The target is a transglutaminase-like domain-containing protein from an Alphaproteobacteria bacterium.

Target sequence: MPVQPTIGRMSLSEAQAYLNGGLVGLDVFQLREGVPPISEALRSGRLRYERRDEEEHWKNIREIWADGFGDCEDLASAIAAELIFFRGHRAELRLFRVRPGLVHAVAVDLTTGEVYDPSRTGGMGAP

Starting nanobody, numbered sequentially rather than by an antibody scheme: QVQLVETGGGLVQPGGSLKLSCAASGSISSGYILGWYRQAPGKQRELVATMLPDDSTYSEDSVKGRFTISRDNAKNTVYLQMNSLKPEDTAVYYCNAIRLGGYSGDYWGQGTQVTVSS

Folding the sequences together gives this model.
């Protein structure tokens, strides 16, 4: 049985630390086990960005593929993991409160300075 | 939407400094990823420096310690301070802004030429 902290009880800083220390690491592990990366599929629209809040659960890469979509935290964590695993770069997820009631996630490539916002369309949100 | 205009480019000797400015037509104080890119002749455009809404900055390794991105929210202006310039920094420099969580594309300026030569 997977265990995650209750999402609604974490500060923004705690959620960011959990995602970087936990979910990104799990995603790296799954990539190493052969789970397909999501970046090309996100660029092509085969996997979709969707802002969904019905579940208090951040998806790993297997779950993104199973569902066909992820929200910004799910996708940014996966993208950071892909930068780490396939490019050997330093990378992390960052969270921002961009408007009242709206938290958004991006992946940051700390080696190159590139920032990937998974909500962007036309292939612009994935490496 | 947001219009961006770069100024401050020019000819400078190796070891010199320039400060680029990027004036925005609207507020860029929150909710935007801000950046400077450059493109040298015959090369692909590359990221130089990025600023996130919380003022965290990241820069490409070849410019670390020499280039600094900053902003002045009252003037809706983004800057790139460029020190210890080298001939390989010669390029057209572009300012970029991306609205976080938006579905639309990037906003770009038209670019300003920086030439580092004796």
């Amino acid at each position: 049985m997977p265990v995650q902290p209750t999402i609604g009880r974490m500060s923004l800083s705690e959620a960011q630390a959990y995602l970087n220390g936990g979910l990104v690491g799990l995603d790296v592990f799954q990539l190493r086990e052969g789970v397909p990366p999501i970046s090309e599929a996100l660029r092509s629209g085969r996997l979709r960005y969707e802002r969904r809040d019905e579940e208090e659960h951040w998806k790993n890469i297997r779950e993104i593929w199973a569902d066909g979509f992820g929200d910004c935290e799910d996708l940014a964590s996966a993208i950071a993991a892909e930068l780490i695993f396939f490019r050997g770069h330093r990378a992390e997820l960052r969270l921002f409160r961009v408007r009242p009631g709206l938290v958004h996630a991006v992946a940051v490539d700390l080696t190159t300075g590139e920032v990937y916002d998974p909500s962007r369309t036309g292939g612009m949100g994935a490496p | 939407q947001v219009q961006l205009v770069e100024t401050g480019g020019g000819l400078v000797q190796p070891g010199g400094s320039l400060k680029l400015s990027c004036a925005a037509s609207g507020s860029i104080s929150s909710g935007y990823i801000l950046g400077w890119y450059r493109q040298a002749p015959g090369k692909q455009r590359e990221l130089v420096a990025t600023m996130l809404p919380d003022d965290s900055t990241y820069s490409e390794d070849s410019v670390k310690g020499r280039f600094t991105i900053s902003r002045d929210n009252a003037k809706n202006t983004v800057y790139l301070q460029m020190n210890s310039l080298k001939p390989e920094d010669t390029a057209v420099y572009y300012c970029n802004a991306i609205r976080l969580g938006g579905y639309s594309g990037d906003y770009w300026g038209q670019g300003t030429q920086v030439t580092v030569s004796s």

Every structure and binding outcome here comes from computation, not from experiment.

## Design 1

Problem: Is a variant with I33V and S104D predicted to bind better or worse than the starting nanobody?

Solution: Better. In CDR1, valine keeps isoleucine's contact with target Val115. In CDR3, Ser104 only grazes target Arg120, whereas Asp104 hydrogen-bonds to target Thr121. Binder Leu100 also reaches target Val106. The new bond may help, though the swaps are not tested separately. Both carry forward, and this design becomes the reference, the best so far.

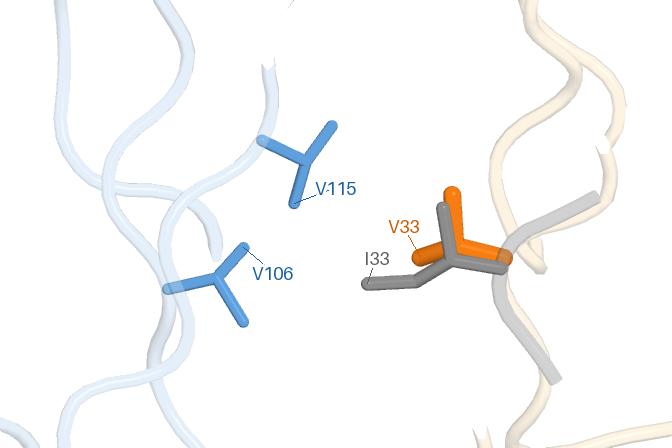
I33V near target Val106 and Val115, with the old side chain gray, the new one orange and target residues blue. Only one of the repeated predictions is pictured each time, with dashes for its possible hydrogen bonds; the text goes by what most predictions agree on, which may be fewer bonds.

## Design 2

Problem: With I98L and G102F, would you expect a stronger or weaker binder?

Solution: Stronger, by prediction. Both swaps lie in CDR3. Leu98 rests against target Arg120, which isoleucine only brushed. Gly102 hardly met target Ser119, while Phe102 lies against target Arg99. Binder Tyr103 also settles against target Arg120 and Thr121. Arginine offers a hydrocarbon stem and a flat charged end, so nonpolar and aromatic neighbors plausibly suit it. Both swaps join the reference.

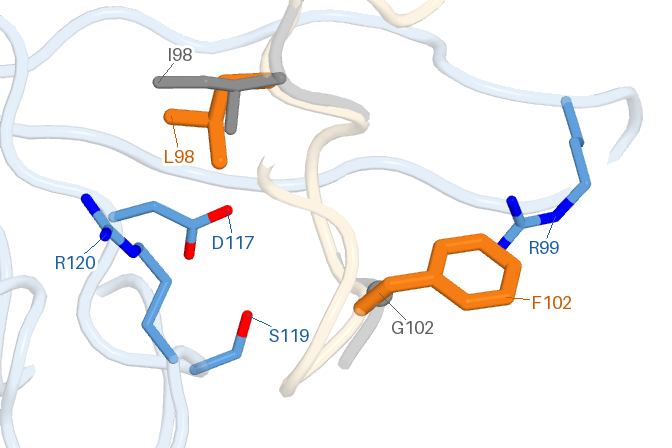
G102F and I98L with target Arg99, Asp117, Ser119 and Arg120.

## Design 3

Problem: How should a variant with S56F and L98I rank against the reference in predicted binding?

Solution: Far below it. In CDR2, Phe56 meets target Arg94 and Leu110, where serine only skimmed Arg94. Restoring Ile98 weakens the contact with target Arg120. The binder also shifts, losing its Thr50 hydrogen bond to the target Gly113 backbone, its Leu47 contact with target Glu114 and its Leu100 contact with target Val98. The ring's new contacts may come at the cost of the overall fit. The reference stands.

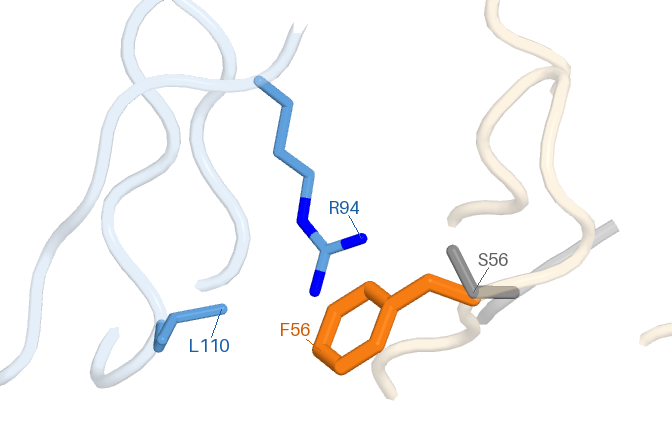
S56F beside target Arg94 and Leu110.

## Design 4

Problem: How do T50S and P53V affect the predicted thermodynamic favorability of binding?

Solution: It goes down sharply, and the variant cannot be placed reliably on the target. In the reference's CDR2, Thr50 hydrogen-bonds to the target Gly113 backbone and Pro53 leans on target Phe96. Serine keeps a hydroxyl and valine is still nonpolar, so losing proline's restraint on the loop is one possible cause. Neither swap is kept.

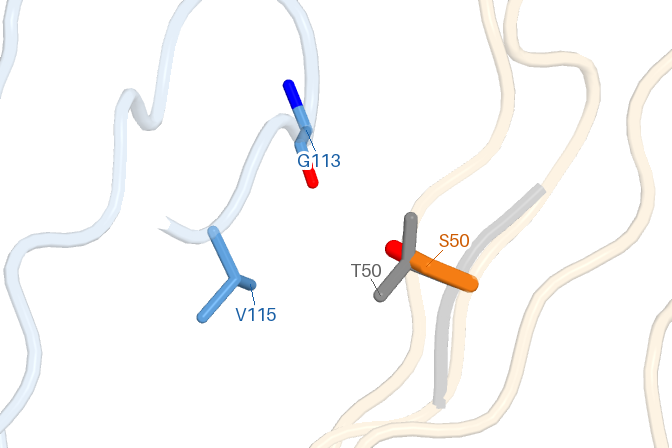
T50S laid onto the earlier design's pose, near target Gly113 and Val115.

## Design 5

Problem: Is a variant with Y58F and G101A expected to lose grip on the target?

Solution: No, its predicted grip tightens. Phe58 in CDR2 gives up tyrosine's hydrogen bond to target Arg94 but stays against target Val108, Leu110 and Gly113. Ala101 in CDR3 adds contact with target His104, and its backbone bonds to target Arg99 and Asp117, where glycine's bonded to Arg51 and Asp117.

Binder Asp54 loses its salt bridge to target Arg94, and binder Tyr103 leaves target Arg120. The gain despite these losses suggests that polar links to Arg94 are dispensable. Both swaps enter the reference.

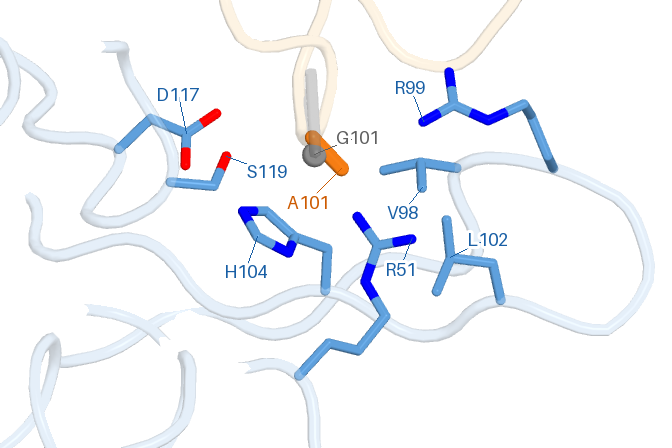
G101A among target Arg51, Arg99, His104 and Asp117.

## Design 6

Problem: Would L52F with Y103G bind better or worse than the reference in the model?

Solution: Better. In CDR2, Leu52 touched target Arg94 and Phe96. Phe52 instead spans target Phe96, Val108 and Val115, a nonpolar strand surface that should suit a broad ring. In CDR3, Gly103 trades tyrosine's contact with target Tyr49 and backbone bond to Thr121 for a backbone bond to target Ser119.

Binder Phe58 gains target Thr112, Phe102 touches target Arg99, and Ala101 bonds to target Arg51 again. Binder Val33 leaves target Val115, Leu47 leaves target Glu114, and the Thr50 hydrogen bond disappears. Both swaps carry into the reference.

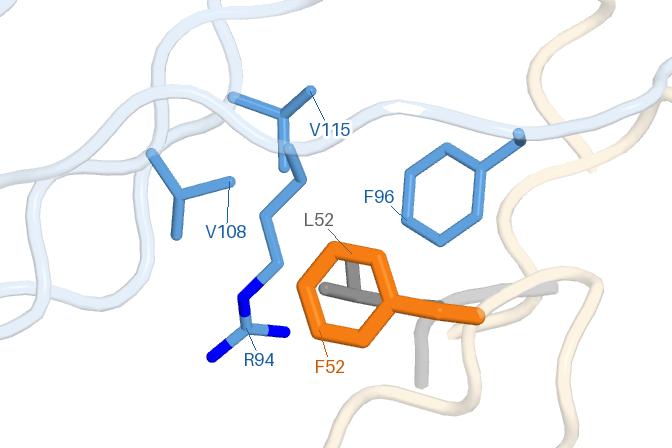
L52F with target Arg94, Phe96, Val108 and Val115.

## Design 7

Problem: If F58H and L100I were made, would you predict a stronger or weaker binder?

Solution: Weaker. Phe58 covered target Leu110, Thr112 and Gly113, but the smaller, more polar histidine retains only Leu110. Ile100 keeps leucine's contacts with target Val98, Val106 and Asp117 and adds His104. Binder Gly103 loses its bond to target Ser119. These losses seem to outweigh new contacts elsewhere with target Val98 and Val115. The reference is unchanged.

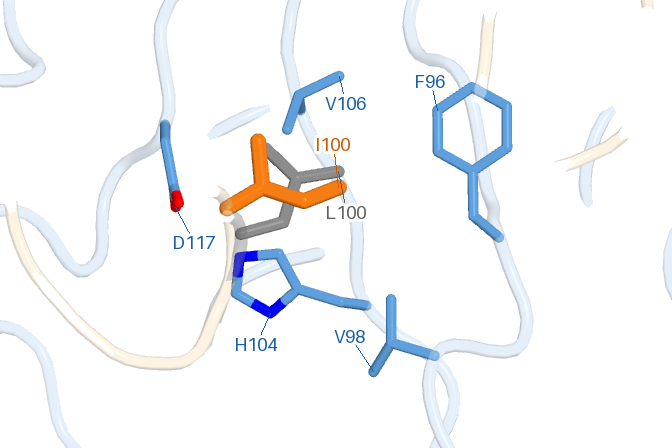
L100I among target Val98, His104, Val106 and Asp117.

## Design 8

Problem: Where should a variant with G31Y and D54F rank against the reference in modelled binding?

Solution: Far below, with no trustworthy placement on the target. Gly31 in CDR1 had only brushed target Val98, and Asp54 in CDR2 lay against target Phe96. Large rings could crowd these sites or reshape the loops, but there are no reliable contacts to settle the cause. Both swaps are dropped.

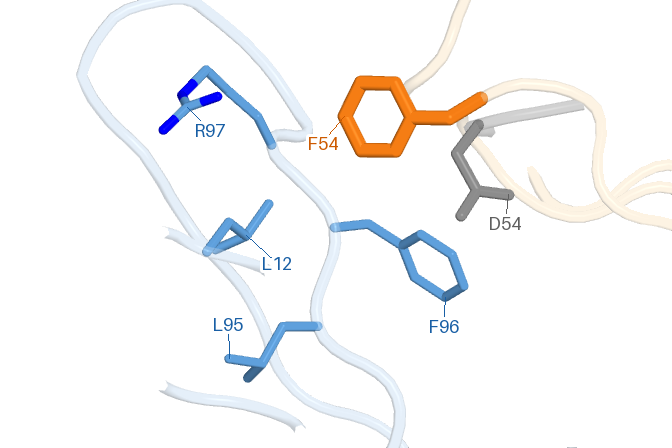
D54F laid onto the earlier design's pose, near target Leu95, Phe96 and Arg97.

## Design 9

Problem: What do P53A and G103D do to the computed favorability of binding?

Solution: It falls steeply, and no dependable binding position emerges. The swaps remove the binder proline that rests on target Phe96 and the glycine whose backbone bonds to target Ser119. Proline restricts a backbone, while glycine permits unusual turns, so either replacement might distort its loop. The reference stays.

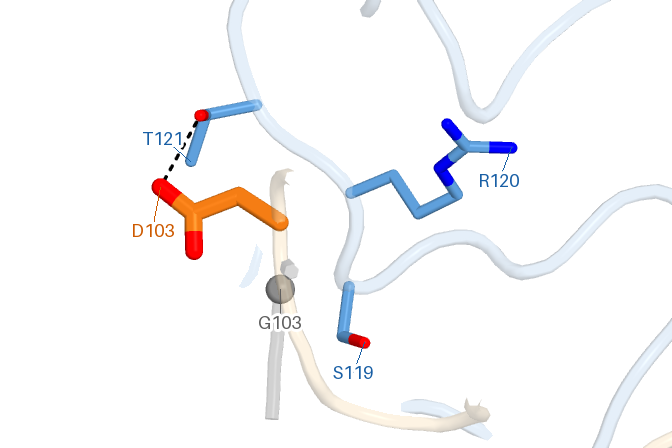
G103D with target Ser119, Arg120 and Thr121.

## Design 10

Problem: Would L98F and L100V loosen the binder's predicted grip?

Solution: Yes, greatly. Phe98 keeps target Arg120 and reaches Val115 and Asp117, but gives up leucine's contact with Met124 in a target helix. The shorter Val100 holds only target Val106, losing Val98 and Asp117. Binder Phe52 gains target Arg94 and Ala101 gains target Val98, apparently without compensating. Reach at position 100 may matter, and both leucines stay.

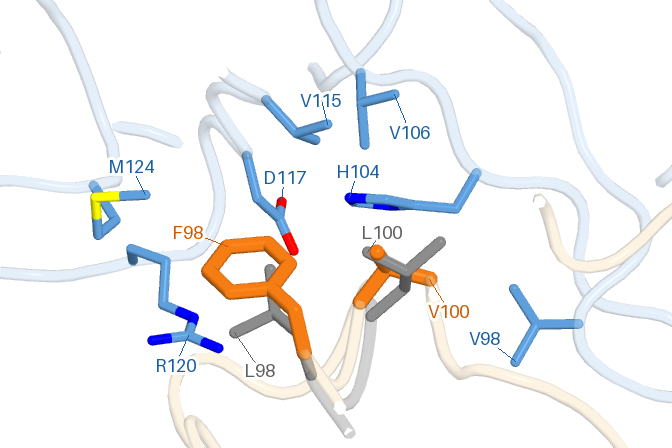
L100V and L98F with target Val98, Val106, Val115, Asp117, Arg120 and Met124.

## Design 11

Problem: Is a variant with P53L and A101L expected to bind better or worse than the reference?

Solution: Much worse. Leu53 still touches target Phe96. Leu101 keeps alanine's contact with target His104 and backbone bond to Asp117, and adds Val98 and Leu102, but loses the bond to Arg51. Binder Leu100 leaves target Val98 and Gly103 releases target Ser119, although Asp104 bonds to target Thr121. The extra bulk may displace neighboring CDR3 residues. Neither swap carries forward.

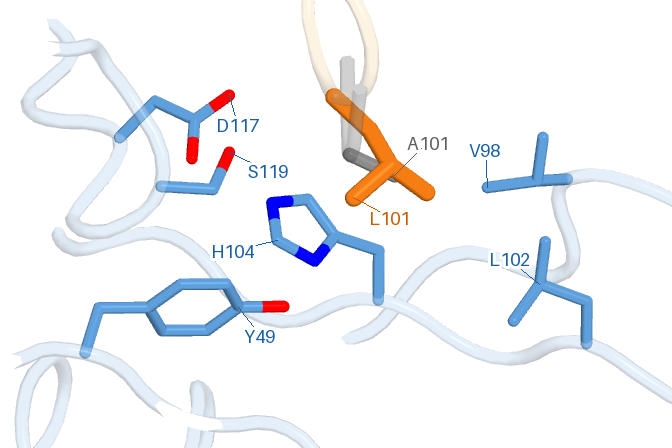
A101L among target Val98, Leu102, His104 and Asp117.

## Design 12

Problem: With F52I and G105Y, would you call the modelled binder stronger or weaker?

Solution: Far weaker. Ile52 retains target Phe96 and Val115 but exchanges Val108 for Arg94. In CDR3, Gly105 grazed target Arg120, and tyrosine finds no lasting partner. Binder Val33, Leu47 and Thr50 recover earlier contacts, while Phe58 loses target Thr112, Leu100 loses target Val106 and Ala101 loses target Arg51. This partly undoes the arrangement seen in design 6, hinting that the ring at 52 supports it. The reference holds.

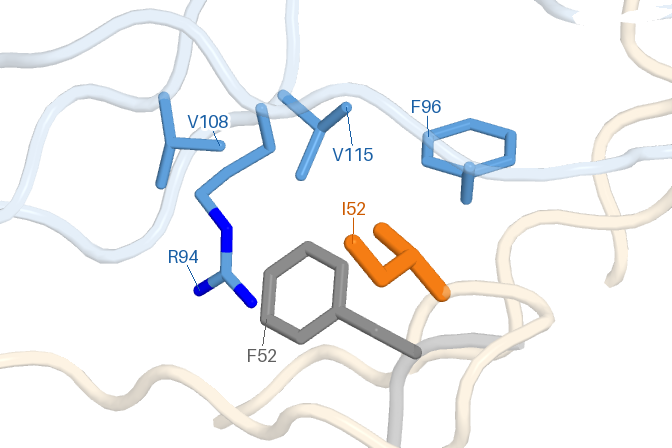
F52I with target Arg94, Phe96, Val108 and Val115.

## Design 13

Problem: How would you rank a variant with F52S and F58K against the reference for predicted binding?

Solution: Far below it. The model finds no convincing complex. Both CDR2 rings are gone, one from target Phe96, Val108 and Val115, the other from target Leu110, Thr112 and Gly113. Small, polar serine and charged lysine are probably poor covers for this largely nonpolar surface. The phenylalanines stay.

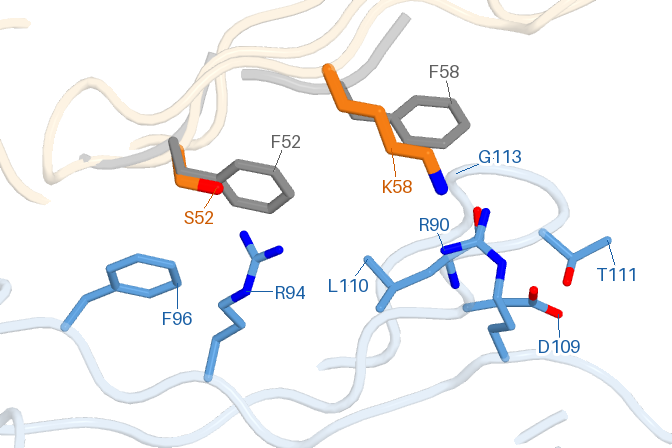
F58K and F52S laid onto the earlier design's pose, near target Arg94, Phe96, Leu110 and Gly113.

## Design 14

Problem: How is the predicted favorability of binding affected by S56Q and G103S?

Solution: It drops a long way. Gln56, like serine, scarcely reaches target Arg94. Ser103 touches and bonds to target Thr121 in place of glycine's link to Ser119. Binder Leu100 gains target Phe96, but Phe102 loses target Arg99 and Leu102, and Asp104 loses its backbone bond to target Arg120. Even a small side chain at 103 may redirect this stretch of CDR3. The reference is retained.

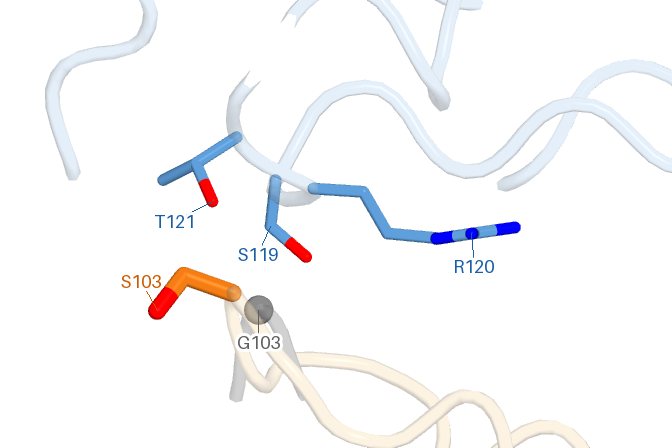
G103S beside target Ser119, Arg120 and Thr121.

## Design 15

Problem: If G103Y and G105P were made, would the binder lose grip in the model?

Solution: Yes, by a wide margin. Tyr103 lies against target Ser119 and Thr121 without glycine's backbone bond. Pro105 only skims target Arg120 and Met124. Binder Asp106 gains a salt bridge to target Arg120, but Asp104 loses its backbone bond there and Phe102 leaves target Leu102. Earlier references carried Tyr103, so the proline or the changed surroundings may share responsibility. Both glycines stay.

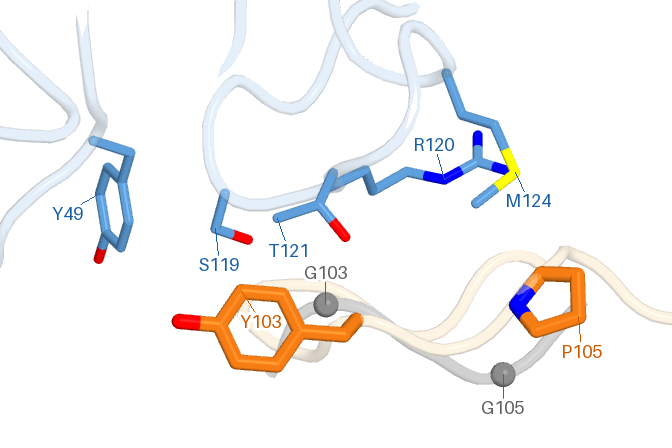
G103Y and G105P with target Tyr49, Ser119, Arg120, Thr121 and Met124.

## Design 16

Problem: Would P53N with L100M be predicted to bind better or worse than the reference?

Solution: Far worse, and its position on the target is uncertain. Polar asparagine replaces the proline against target Phe96, and flexible methionine replaces the leucine against target Val98, Val106 and Asp117. Every replacement of binder Pro53 has fared badly, which suggests that it matters, though each came with another swap. The reference is kept.

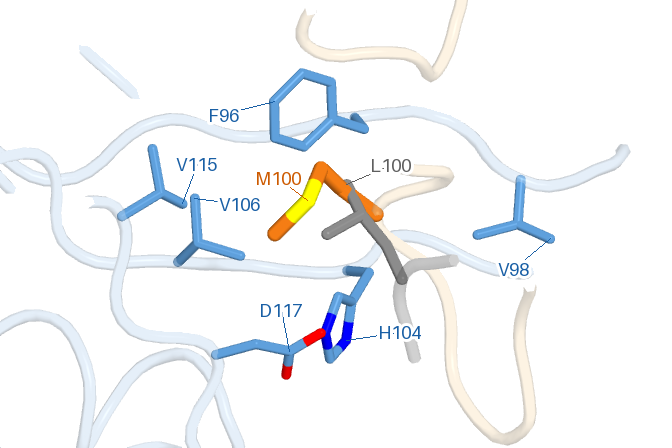
L100M with target Phe96, Val98, Val106 and Asp117.

## Design 17

Problem: Would you expect S56E and A101M to give a stronger or weaker binder?

Solution: Much weaker, by prediction. Glu56 forms no salt bridge with target Arg94, which it hardly reaches. Met101 touches target Arg51, Leu102 and His104 and keeps the backbone bond to Asp117, but loses the one to Arg51. Binder Phe102 gains target Val98 and Asp104 bonds to target Thr121. As with Leu101, binder Leu100 loses target Val98 and Gly103 loses target Ser119, again suggesting too much bulk at 101. Both swaps are discarded.

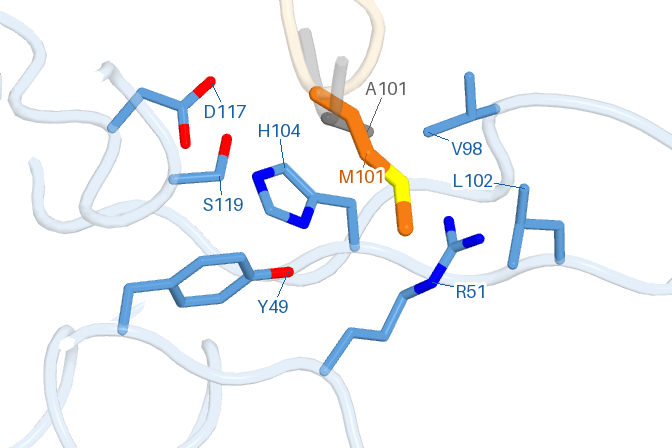
A101M among target Arg51, Leu102, His104 and Asp117.

## What the predictions favor

The best overall is design 6, carrying I33V, L52F, Y58F, I98L, G101A, G102F, Y103G and S104D. It has a confidently modelled interface and is predicted to bind far better than the start.

Final sequence: QVQLVETGGGLVQPGGSLKLSCAASGSISSGYVLGWYRQAPGKQRELVATMFPDDSTFSEDSVKGRFTISRDNAKNTVYLQMNSLKPEDTAVYYCNALRLAFGDGDYWGQGTQVTVSS

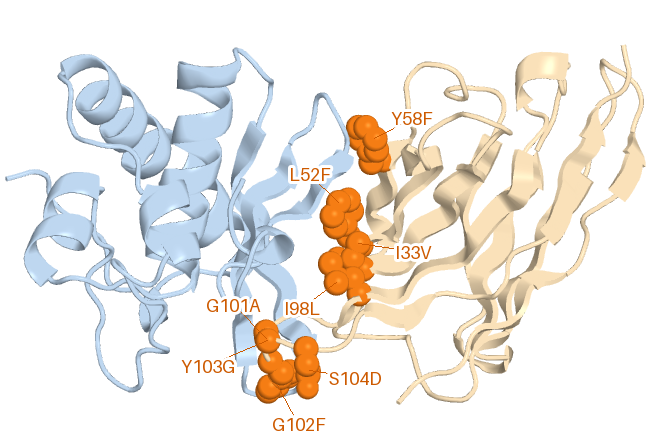
The whole final complex, with the target pale blue, the binder pale orange and side chains that differ from the start as orange spheres.

Because the swaps came in pairs, preferences at single positions are inferences. In CDR2, the predictions favor nonpolar rings: Phe52 over target Phe96, Val108 and Val115, Pro53 against target Phe96, and Phe58 over target Leu110, Thr112 and Gly113.

In CDR3, they favor Leu98 against target Arg120 and Met124, Leu100 reaching target Val98, Val106 and Asp117, and an aromatic at 102 against target Arg99 and Leu102. Small residues alongside these appear to let the binder's backbone hydrogen-bond, from Ala101 to target Arg51 and Asp117, from Gly103 to target Ser119, and from Asp104 to target Arg120.

The predictions argue against replacing binder Pro53, putting polar side chains at 52 or 58, shortening Leu100, and enlarging 56, 101, 103 or 105. Added contacts repeatedly accompany worse predicted binding when the existing nonpolar fit and CDR3 backbone bonds are disturbed.